# Mutating a minibinder against a Sphingomonas DUF1795 protein

The target was the DUF1795 domain-containing protein from Sphingomonas.

Target sequence: MAMSSYRTSVAVFDVPSHWQDQSIIAFRLPAAPGSGSDASFVLTKDTGKGIKPFSDYFDEQAGKVSRALPGYHEVRRELFQANECDAAWLEFQFEKDGRAMQLRQIYYDRGFLAVICTLTAPPAAIGFYEEEWRRVMASIVFDPPPAAPDFPRP

Starting binder sequence: NNDENLGIMISFVLLKLPDDPDDDDLRFATNLAYINAVSETLDTLPAKDLRITFSDEIVKDDDGELYFLLTATVIYNPDDVDARRR

A model of the two together, with the target as the first chain:
Amino acid sequence: MAMSSYRTSVAVFDVPSHWQDQSIIAFRLPAAPGSGSDASFVLTKDTGKGIKPFSDYFDEQAGKVSRALPGYHEVRRELFQANECDAAWLEFQFEKDGRAMQLRQIYYDRGFLAVICTLTAPPAAIGFYEEEWRRVMASIVFDPPPAAPDFPRP
Amino acid sequence: NNDENLGIMISFVLLKLPDDPDDDDLRFATNLAYINAVSETLDTLPAKDLRITFSDEIVKDDDGELYFLLTATVIYNPDDVDARRR
């Protein structure tokens, strides 16, 4: 059985190579003054980027988000460069249970993988987190891009 | 077993899918649903230690529209809930 070493912040263990890594990193951001809601910062990975050009991948993702969420309203959408890679900003609002939530997603091109960092907060509270969020994002140093998958095609 | 005072919260994320969704559509839906479920859990349940289990399914409404439904089951210790958020 082929095994891969897997490292977290608290443990190292071996997993079968055919297990798909669905790891999520999440942080609770304490509620802004006057807000009843904590914010969150969530890092996810998407192997669905594959061999697609990054801008095509991002346009597809933006389109899918707009069709998937009720009350979708785009706040900002742009391609840029950050952390020594191609990046994209998708910021939008949507409604959940009568409440507006704002998501700020930064997509990073890591070759066959996209890394997606999502800040979620009430629209009125986004600005409270801006300075801390900018410092966190600026501090990101990526590992080298992963090699192409061992299998020739999905 | 020391889980005598166990709290459980169940929450749902529902995302609209295109007709005849492919693997890319489902991967997209899974990723976004995880983000939303985690965010909602953290907003709703100010406990330090959360154990979250996910299950998903595709459901169809009366009009034939397809949705990705993610169910998050959250286990927590009620004694660890931050009282400043109550």
């Amino acid at each position: 059985m082929a095994m891969s070493s897997y490292r977290t912040s608290v443990a190292v263990f071996d997993v079968p190579s055919h297990w798909q890594d669905q790891s999520i990193i999440a942080f609770r951001l304490p509620a802004a003054p006057g807000s009843g809601s904590d914010a969150s910062f969530v890092l996810t990975k998407d192997t669905g980027k594959g061999i697609k050009p990054f801008s095509d991948y991002f346009d597809e993702q933006a389109g899918k988000v707009s069709r998937a969420l009720p009350g979708y309203h785009e706040v900002r959408r742009e391609l840029f460069q950050a952390n020594e890679c191609d990046a994209a900003w998708l910021e939008f609002q949507f409604e959940k249970d009568g409440r507006a939530m704002q998501l700020r997603q930064i997509y990073y091109d890591r070759g066959f993988l996209a890394v997606i960092c999502t800040l979620t907060a009430p629209p009125a509270a986004i600005g409270f987190y801006e300075e801390e969020w900018r410092r966190v994002m600026a501090s990101i140093v990526f590992d080298p891009p992963p090699a192409a998958p061992d299998f020739p095609r999905p | 077993n020391n889980d005598e005072n166990l709290g459980i919260m169940i929450s749902f994320v529902l995302l609209k899918l295109p007709d005849d969704p492919d693997d890319d559509d489902l991967r997209f839906a899974t990723n976004l649903a995880y983000i939303n479920a985690v965010s909602e859990t953290l907003d709703t349940l100010p406990a330090k230690d959360l154990r979250i289990t996910f299950s998903d399914e595709i459901v169809k409404d009366d009009d034939g529209e397809l949705y990705f439904l993610l169910t998050a089951t959250v286990i927590y210790n009620p004694d660890d809930v931050d009282a400043r958020r109550r």

All structures here were computed, so every effect on binding is a prediction rather than a measurement.

## 1. Leucine in place of Arg27

With leucine in place of the binder's Arg27, the complex was predicted to form less readily than with the starting design. The arginine, on the binder's first helix, had rested against target Gly48. The variant could not be placed reliably on the target, so its contacts offered no explanation, though the loss of arginine's reach or charge may have mattered. The starting design remained the current lead.

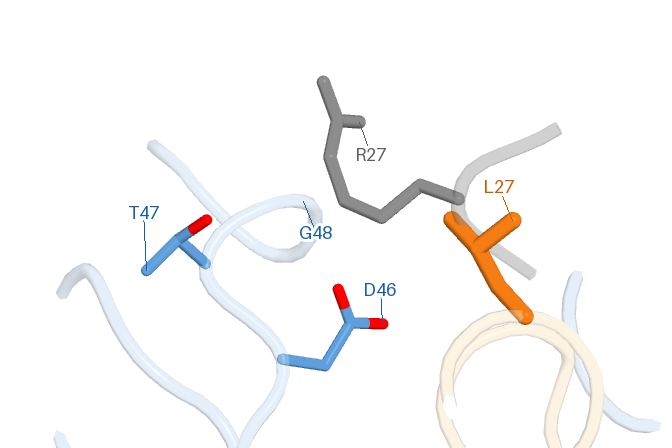
Leucine (orange) in place of Arg27 (gray), laid onto the earlier design's pose, with target Asp46, Thr47 and Gly48 in blue. These views use one predicted model apiece and draw its polar contacts as dashes; the description keeps to bonds found in a majority of the models.

## 2. Histidine in place of Arg27

When histidine was introduced in place of Arg27, the prediction was looser binding than for the current lead. Again, no dependable bound arrangement emerged to compare with arginine's contact at target Gly48. Histidine and leucine are both shorter than arginine and usually or always neutral, so the two steps suggested a preference for length or positive charge without separating them. Arg27 stayed.

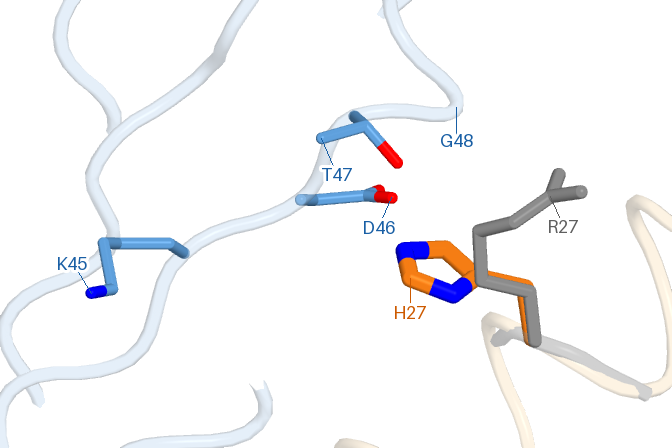
Histidine in place of Arg27, laid onto the earlier design's pose, with target Lys45, Asp46, Thr47 and Gly48.

## 3. Isoleucine in place of Asn36

Binding was examined for the variant with isoleucine in place of Asn36, and the result was a large predicted gain over the current lead. The polar asparagine, on the same helix, had only grazed target Leu69, Phe94 and Leu103. Isoleucine settled against target Phe94 and Lys96, probably because a sizeable nonpolar side chain could cover this largely hydrophobic patch.

Farther along the helix, binder Ser39 gained a hydrogen bond to target Thr120, Glu40 packed against target Lys96, and Leu42 met target Ser40. Binder Asp43 lost its hydrogen bond to target Ser37. Ile36 was carried forward.

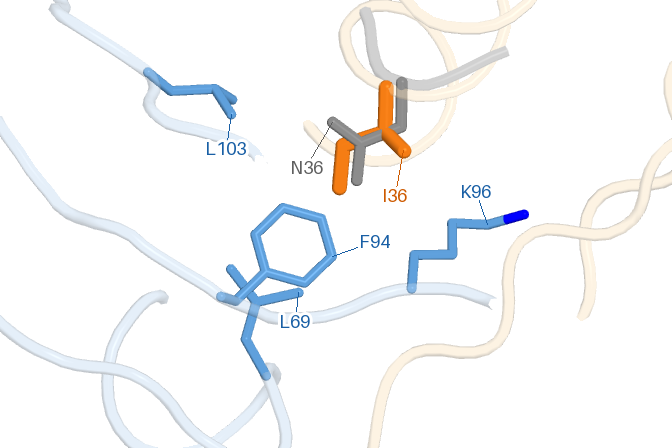
Isoleucine in place of Asn36, with target Leu69, Phe94, Lys96 and Leu103.

## 4. Lysine in place of Tyr34

For predicted binding, lysine in place of Tyr34 was beneficial. Both side chains reached from the helix to lie against target Ile24, so the contacts did not explain the gain. The hydrocarbon stem of lysine could plausibly stand in for the aromatic ring while its charged tip remained in water. Lys34 joined Ile36 in the current lead.

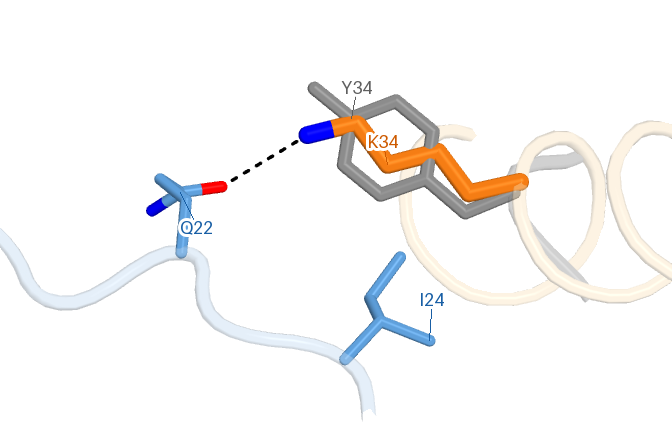
Lysine in place of Tyr34, with target Gln22 and Ile24.

## 5. Methionine in place of Asp43

With methionine in place of Asp43, the complex was predicted to form more readily. In the current lead, this aspartate near the helix's end had touched target Ser37, once more hydrogen-bonding to it, and had also bonded to the backbone of target Asp38.

Methionine bonded to both residues through its own backbone and packed against target Asp38, Ala39, Thr120, Ala121 and Pro122. Its flexible, nonpolar chain seemed to fit a surface that aspartate had left uncovered, and removing a negative charge beside target Asp38 may also have helped. Met43 was kept.

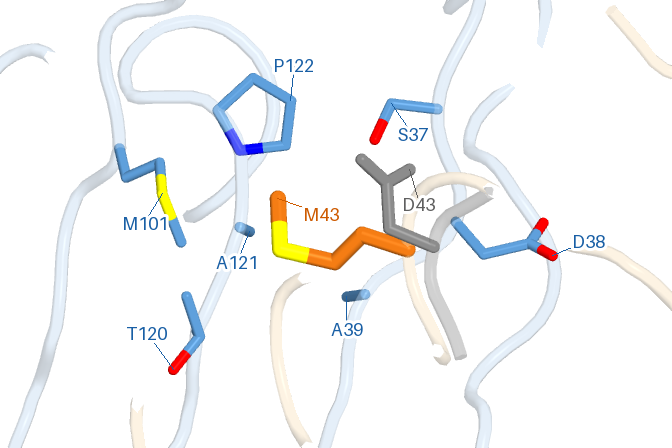
Methionine in place of Asp43, with target Ser37, Asp38, Ala39, Met101, Thr120, Ala121 and Pro122.

## 6. Arginine in place of Phe12

When arginine was introduced in place of Phe12, modelled binding held about steady. This position on the binder's first strand hydrogen-bonded to target Lys96 through its backbone both before and after. A main-chain bond is available to either residue, which likely explained why such different side chains fared alike. The current lead retained Phe12.

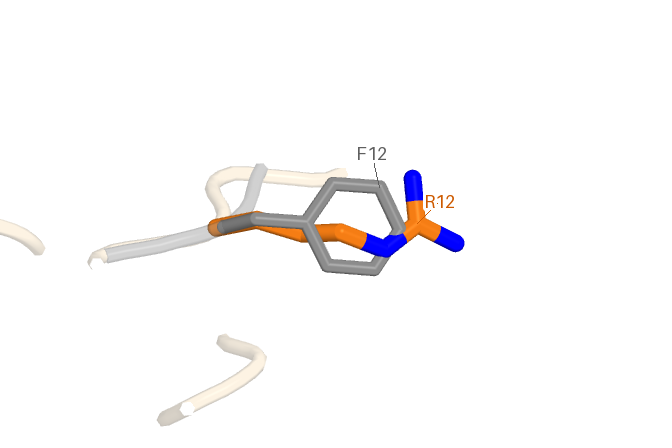
Arginine in place of Phe12, with no target residue near enough to be drawn.

## 7. Phenylalanine in place of Lys16

The variant with phenylalanine in place of Lys16 was examined for binding, and the prediction was near parity with the current lead. Both residues, on the first strand, leaned on target Ala68 and shared a backbone-to-backbone hydrogen bond with it. Phenylalanine also reached target Pro70, and binder Glu40 gained a salt bridge to target Arg99. These additions brought no clear advantage, and the mutation was not kept.

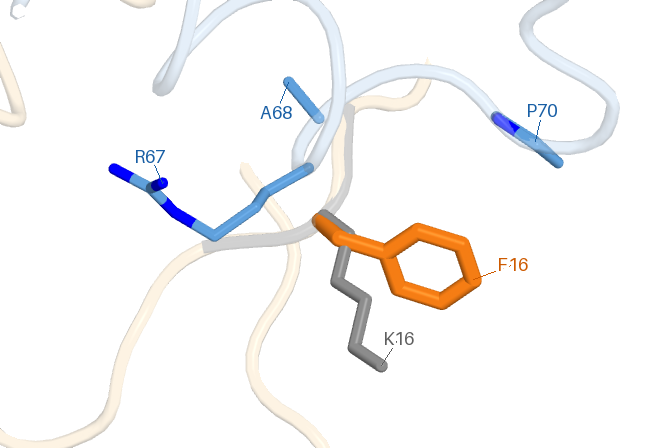
Phenylalanine in place of Lys16, with target Arg67, Ala68 and Pro70.

## 8. Phenylalanine in place of Leu15

For computed binding, phenylalanine in place of Leu15 was harmful. Either side chain at this strand position lay against target Ala68 and Leu69. With phenylalanine, however, the binder's neighbouring Lys16 lost both its backbone hydrogen bond and its packing with target Ala68, and binder Leu42 parted from target Ala26. The bulkier ring may have propped the strand away from the target. Leu15 stayed.

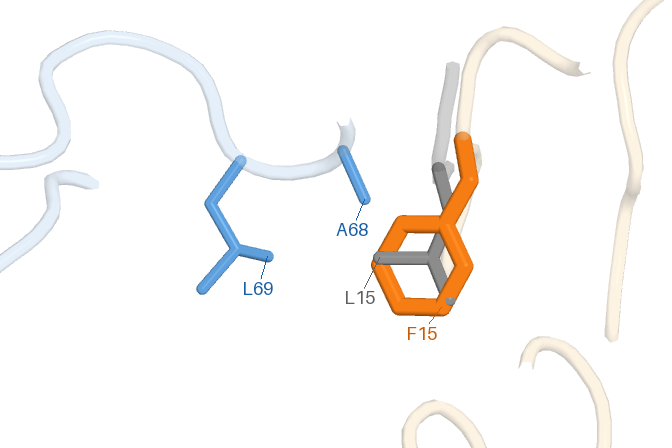
Phenylalanine in place of Leu15, with target Ala68 and Leu69.

## 9. Alanine in place of Ile36

With alanine in place of Ile36, the complex was predicted to form far less readily. Isoleucine had pressed against target Phe94 and Lys96, whereas alanine made no lasting contact. Alanine suits helices and is nonpolar, but its methyl group was apparently too short to reach. Together with step 3, this suggested that the site needed both bulk and hydrophobicity. Ile36 was retained.

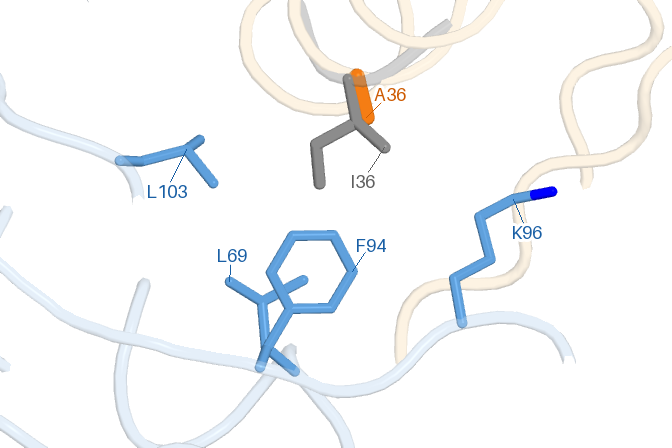
Alanine in place of Ile36, with target Leu69, Phe94, Lys96 and Leu103.

## 10. Asparagine in place of Lys16

When asparagine was put in place of Lys16, the prediction was roughly steady binding. Asparagine preserved the packing and main-chain hydrogen bond with target Ala68 and added a hydrogen bond to the backbone of target Arg67. Meanwhile, binder Leu15 lost its contact with target Ala68. These changes may have cancelled out, or mattered little while the backbone pairing held. The current lead was unchanged.

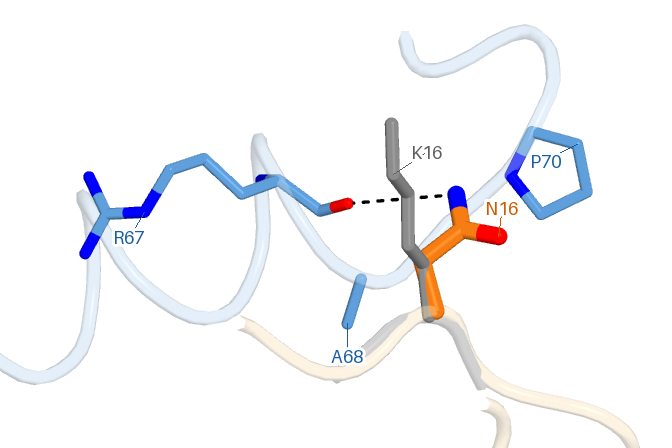
Asparagine in place of Lys16, with target Arg67, Ala68 and Pro70.

## 11. Tryptophan in place of Met43

Binding was examined with tryptophan in place of Met43, and the result was a predicted loss relative to the current lead. Tryptophan still touched target Asp38, Thr120, Ala121 and Pro122, and extended to target Arg99 and Met101. It gave up target Ala39 and methionine's backbone hydrogen bonds to target Ser37 and Asp38, while binder Leu42 lost target Ala26. The large, rigid ring probably shifted the helix end away from the target loop that held those bonds. Met43 stayed.

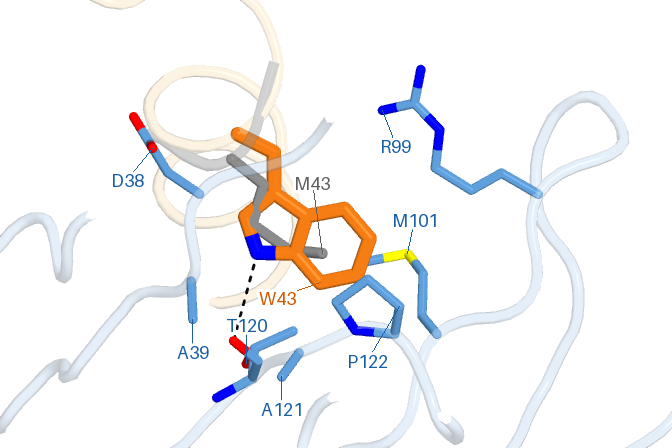
Tryptophan in place of Met43, with target Asp38, Ala39, Arg99, Met101, Thr120, Ala121 and Pro122.

## 12. Alanine in place of Gly7

For predicted binding, alanine in place of Gly7 was essentially inconsequential. Neither residue at this first-strand position kept a consistent contact with the target, so the added methyl group presumably had little to gain or disturb at the interface. The mutation was not carried forward.

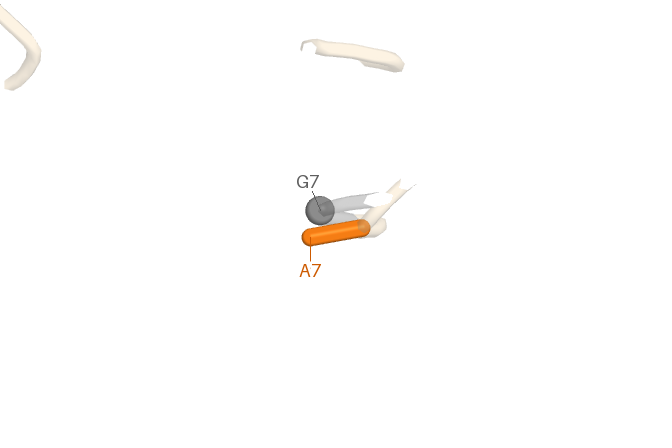
Alanine in place of Gly7, with no target residue close enough to be shown.

## 13. Glycine in place of Leu42

With glycine in place of Leu42, the complex was expected to form less readily. Leucine had nestled against target Ala26, Arg28 and Ser40, with its backbone hydrogen-bonded to that arginine. Glycine only brushed target Arg28, Asp38 and Ala39.

The losses spread: binder Ser39 lost its hydrogen bond to target Ser40, and the binder's loop residues Leu45 and Ala47 lost their backbone bonds to target Arg28. Leucine seemed to seat both the helix end and the following loop, although glycine's flexibility could also have loosened them. Leu42 was retained.

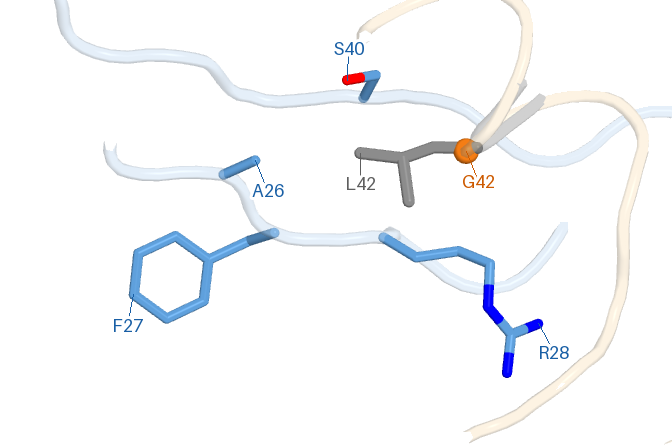
Glycine in place of Leu42, with target Ala26, Phe27, Arg28 and Ser40.

## 14. Isoleucine in place of Lys16

When isoleucine was introduced in place of Lys16, computed binding stayed about level. The packing and backbone hydrogen bond with target Ala68 survived, isoleucine reached target Pro70, and binder Arg85 gained packing against target Asp38. Charged, aromatic, polar and branched residues had now fared alike here, suggesting that their shared contact with target Ala68 mattered more than side-chain identity. Lys16 stayed.

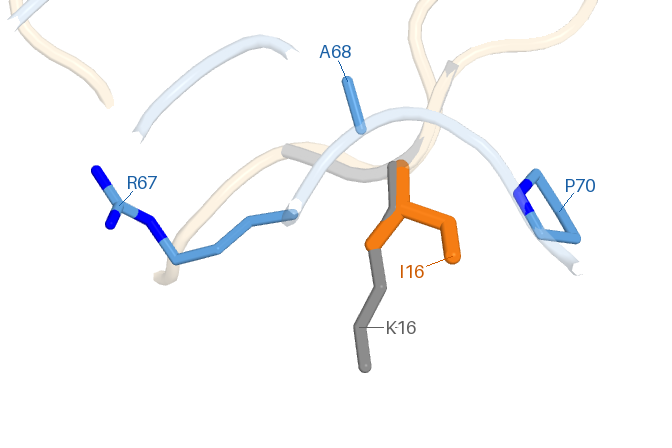
Isoleucine in place of Lys16, with target Arg67, Ala68 and Pro70.

## 15. Serine in place of Val38

The variant with serine in place of Val38 was examined for binding, and the result was a large predicted loss relative to the current lead. Valine had made only glancing contact with target Ala26 and Val42, and the variant yielded no trustworthy model of the complex. The contacts therefore did not account for the size of the loss. Valine may have shielded a nonpolar patch from water or supported the binder's own fold around the helix, roles poorly suited to a small polar residue. Val38 was kept.

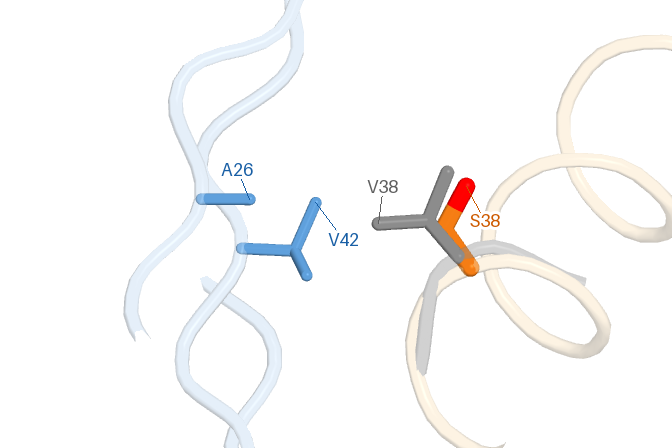
Serine in place of Val38, laid onto the earlier design's pose, with target Ala26 and Val42.

## 16. Tyrosine in place of Glu40

For modelled binding, tyrosine in place of Glu40 made little difference. On the helix, glutamate had packed and formed a salt bridge with target Lys96, but sat near the like-charged target Asp97. Tyrosine gave up the bridge, hydrogen-bonded to that aspartate and lay against target Lys96, Asp97, Arg99 and Met101.

Binder Met43 gained target Met101 but lost its packing and backbone bond with target Asp38. Binder Thr44 reached target Arg99, while binder Leu42 lost target Ala26. Gains and losses appeared to balance, and Glu40 stayed.

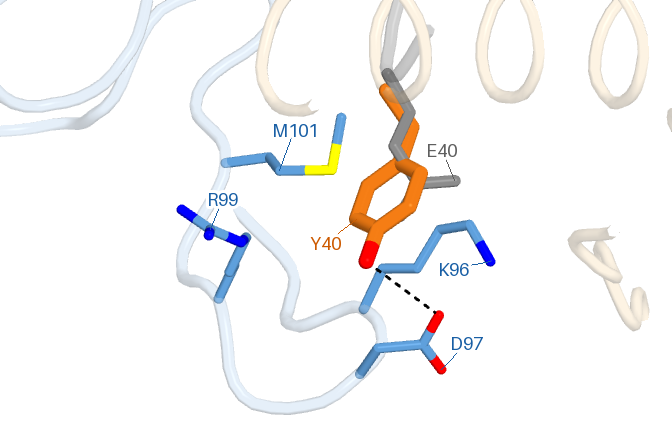
Tyrosine in place of Glu40, with target Lys96, Asp97, Arg99 and Met101.

## The final design

The best design was the lead from step 5, with lysine in place of Tyr34, isoleucine in place of Asn36 and methionine in place of Asp43. It was predicted to bind far better than the start, and its interface was modelled with confidence.

Final binder sequence: NNDENLGIMISFVLLKLPDDPDDDDLRFATNLAKIIAVSETLMTLPAKDLRITFSDEIVKDDDGELYFLLTATVIYNPDDVDARRR

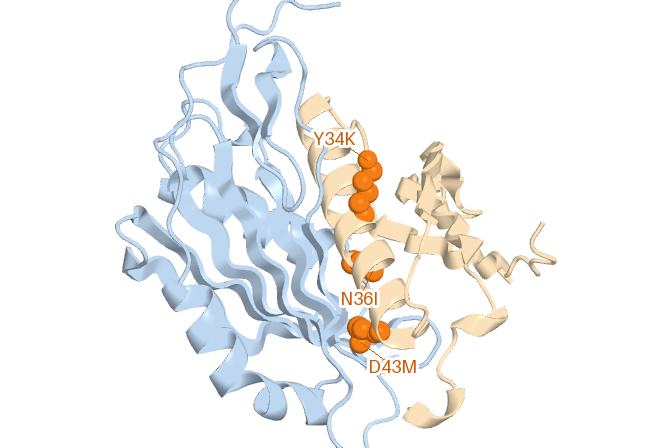
The whole final complex, with the target in pale blue, the binder in pale orange and the side chains that differ from the start as orange spheres.

## What the target wants from a binder

The predictions favored a helix presenting well-sized nonpolar side chains to the target's strands. On the binder, that meant a bulky hydrophobic residue such as Ile36 against target Phe94 and Lys96, Leu42 against target Ala26, Arg28 and Ser40, and a flexible Met43 beside target Thr120 to Pro122. Binder Val38 and Arg27 were preferred to the replacements tried, and lysine to tyrosine at position 34, although the contacts did not show why.

Backbone hydrogen bonds also appeared worth preserving: binder Lys16 to target Ala68, binder Met43 to target Ser37 and Asp38, and binder Leu42, Leu45 and Ala47 to target Arg28. The final model further included packing by binder Phe28, Leu32 and Ile35, hydrogen bonds from Ser39, and salt bridges from Asp24, Asp25 and Arg85, but no step mutated these binder residues.

The predictions disfavored small or polar residues at binder positions 36 and 38, glycine at 42, and larger aromatic rings at 15 and 43, where extra bulk came with lost backbone bonds. Positions 7, 12, 16 and 40 tolerated the mutations tried, but none of those improved predicted binding, even when it added contacts.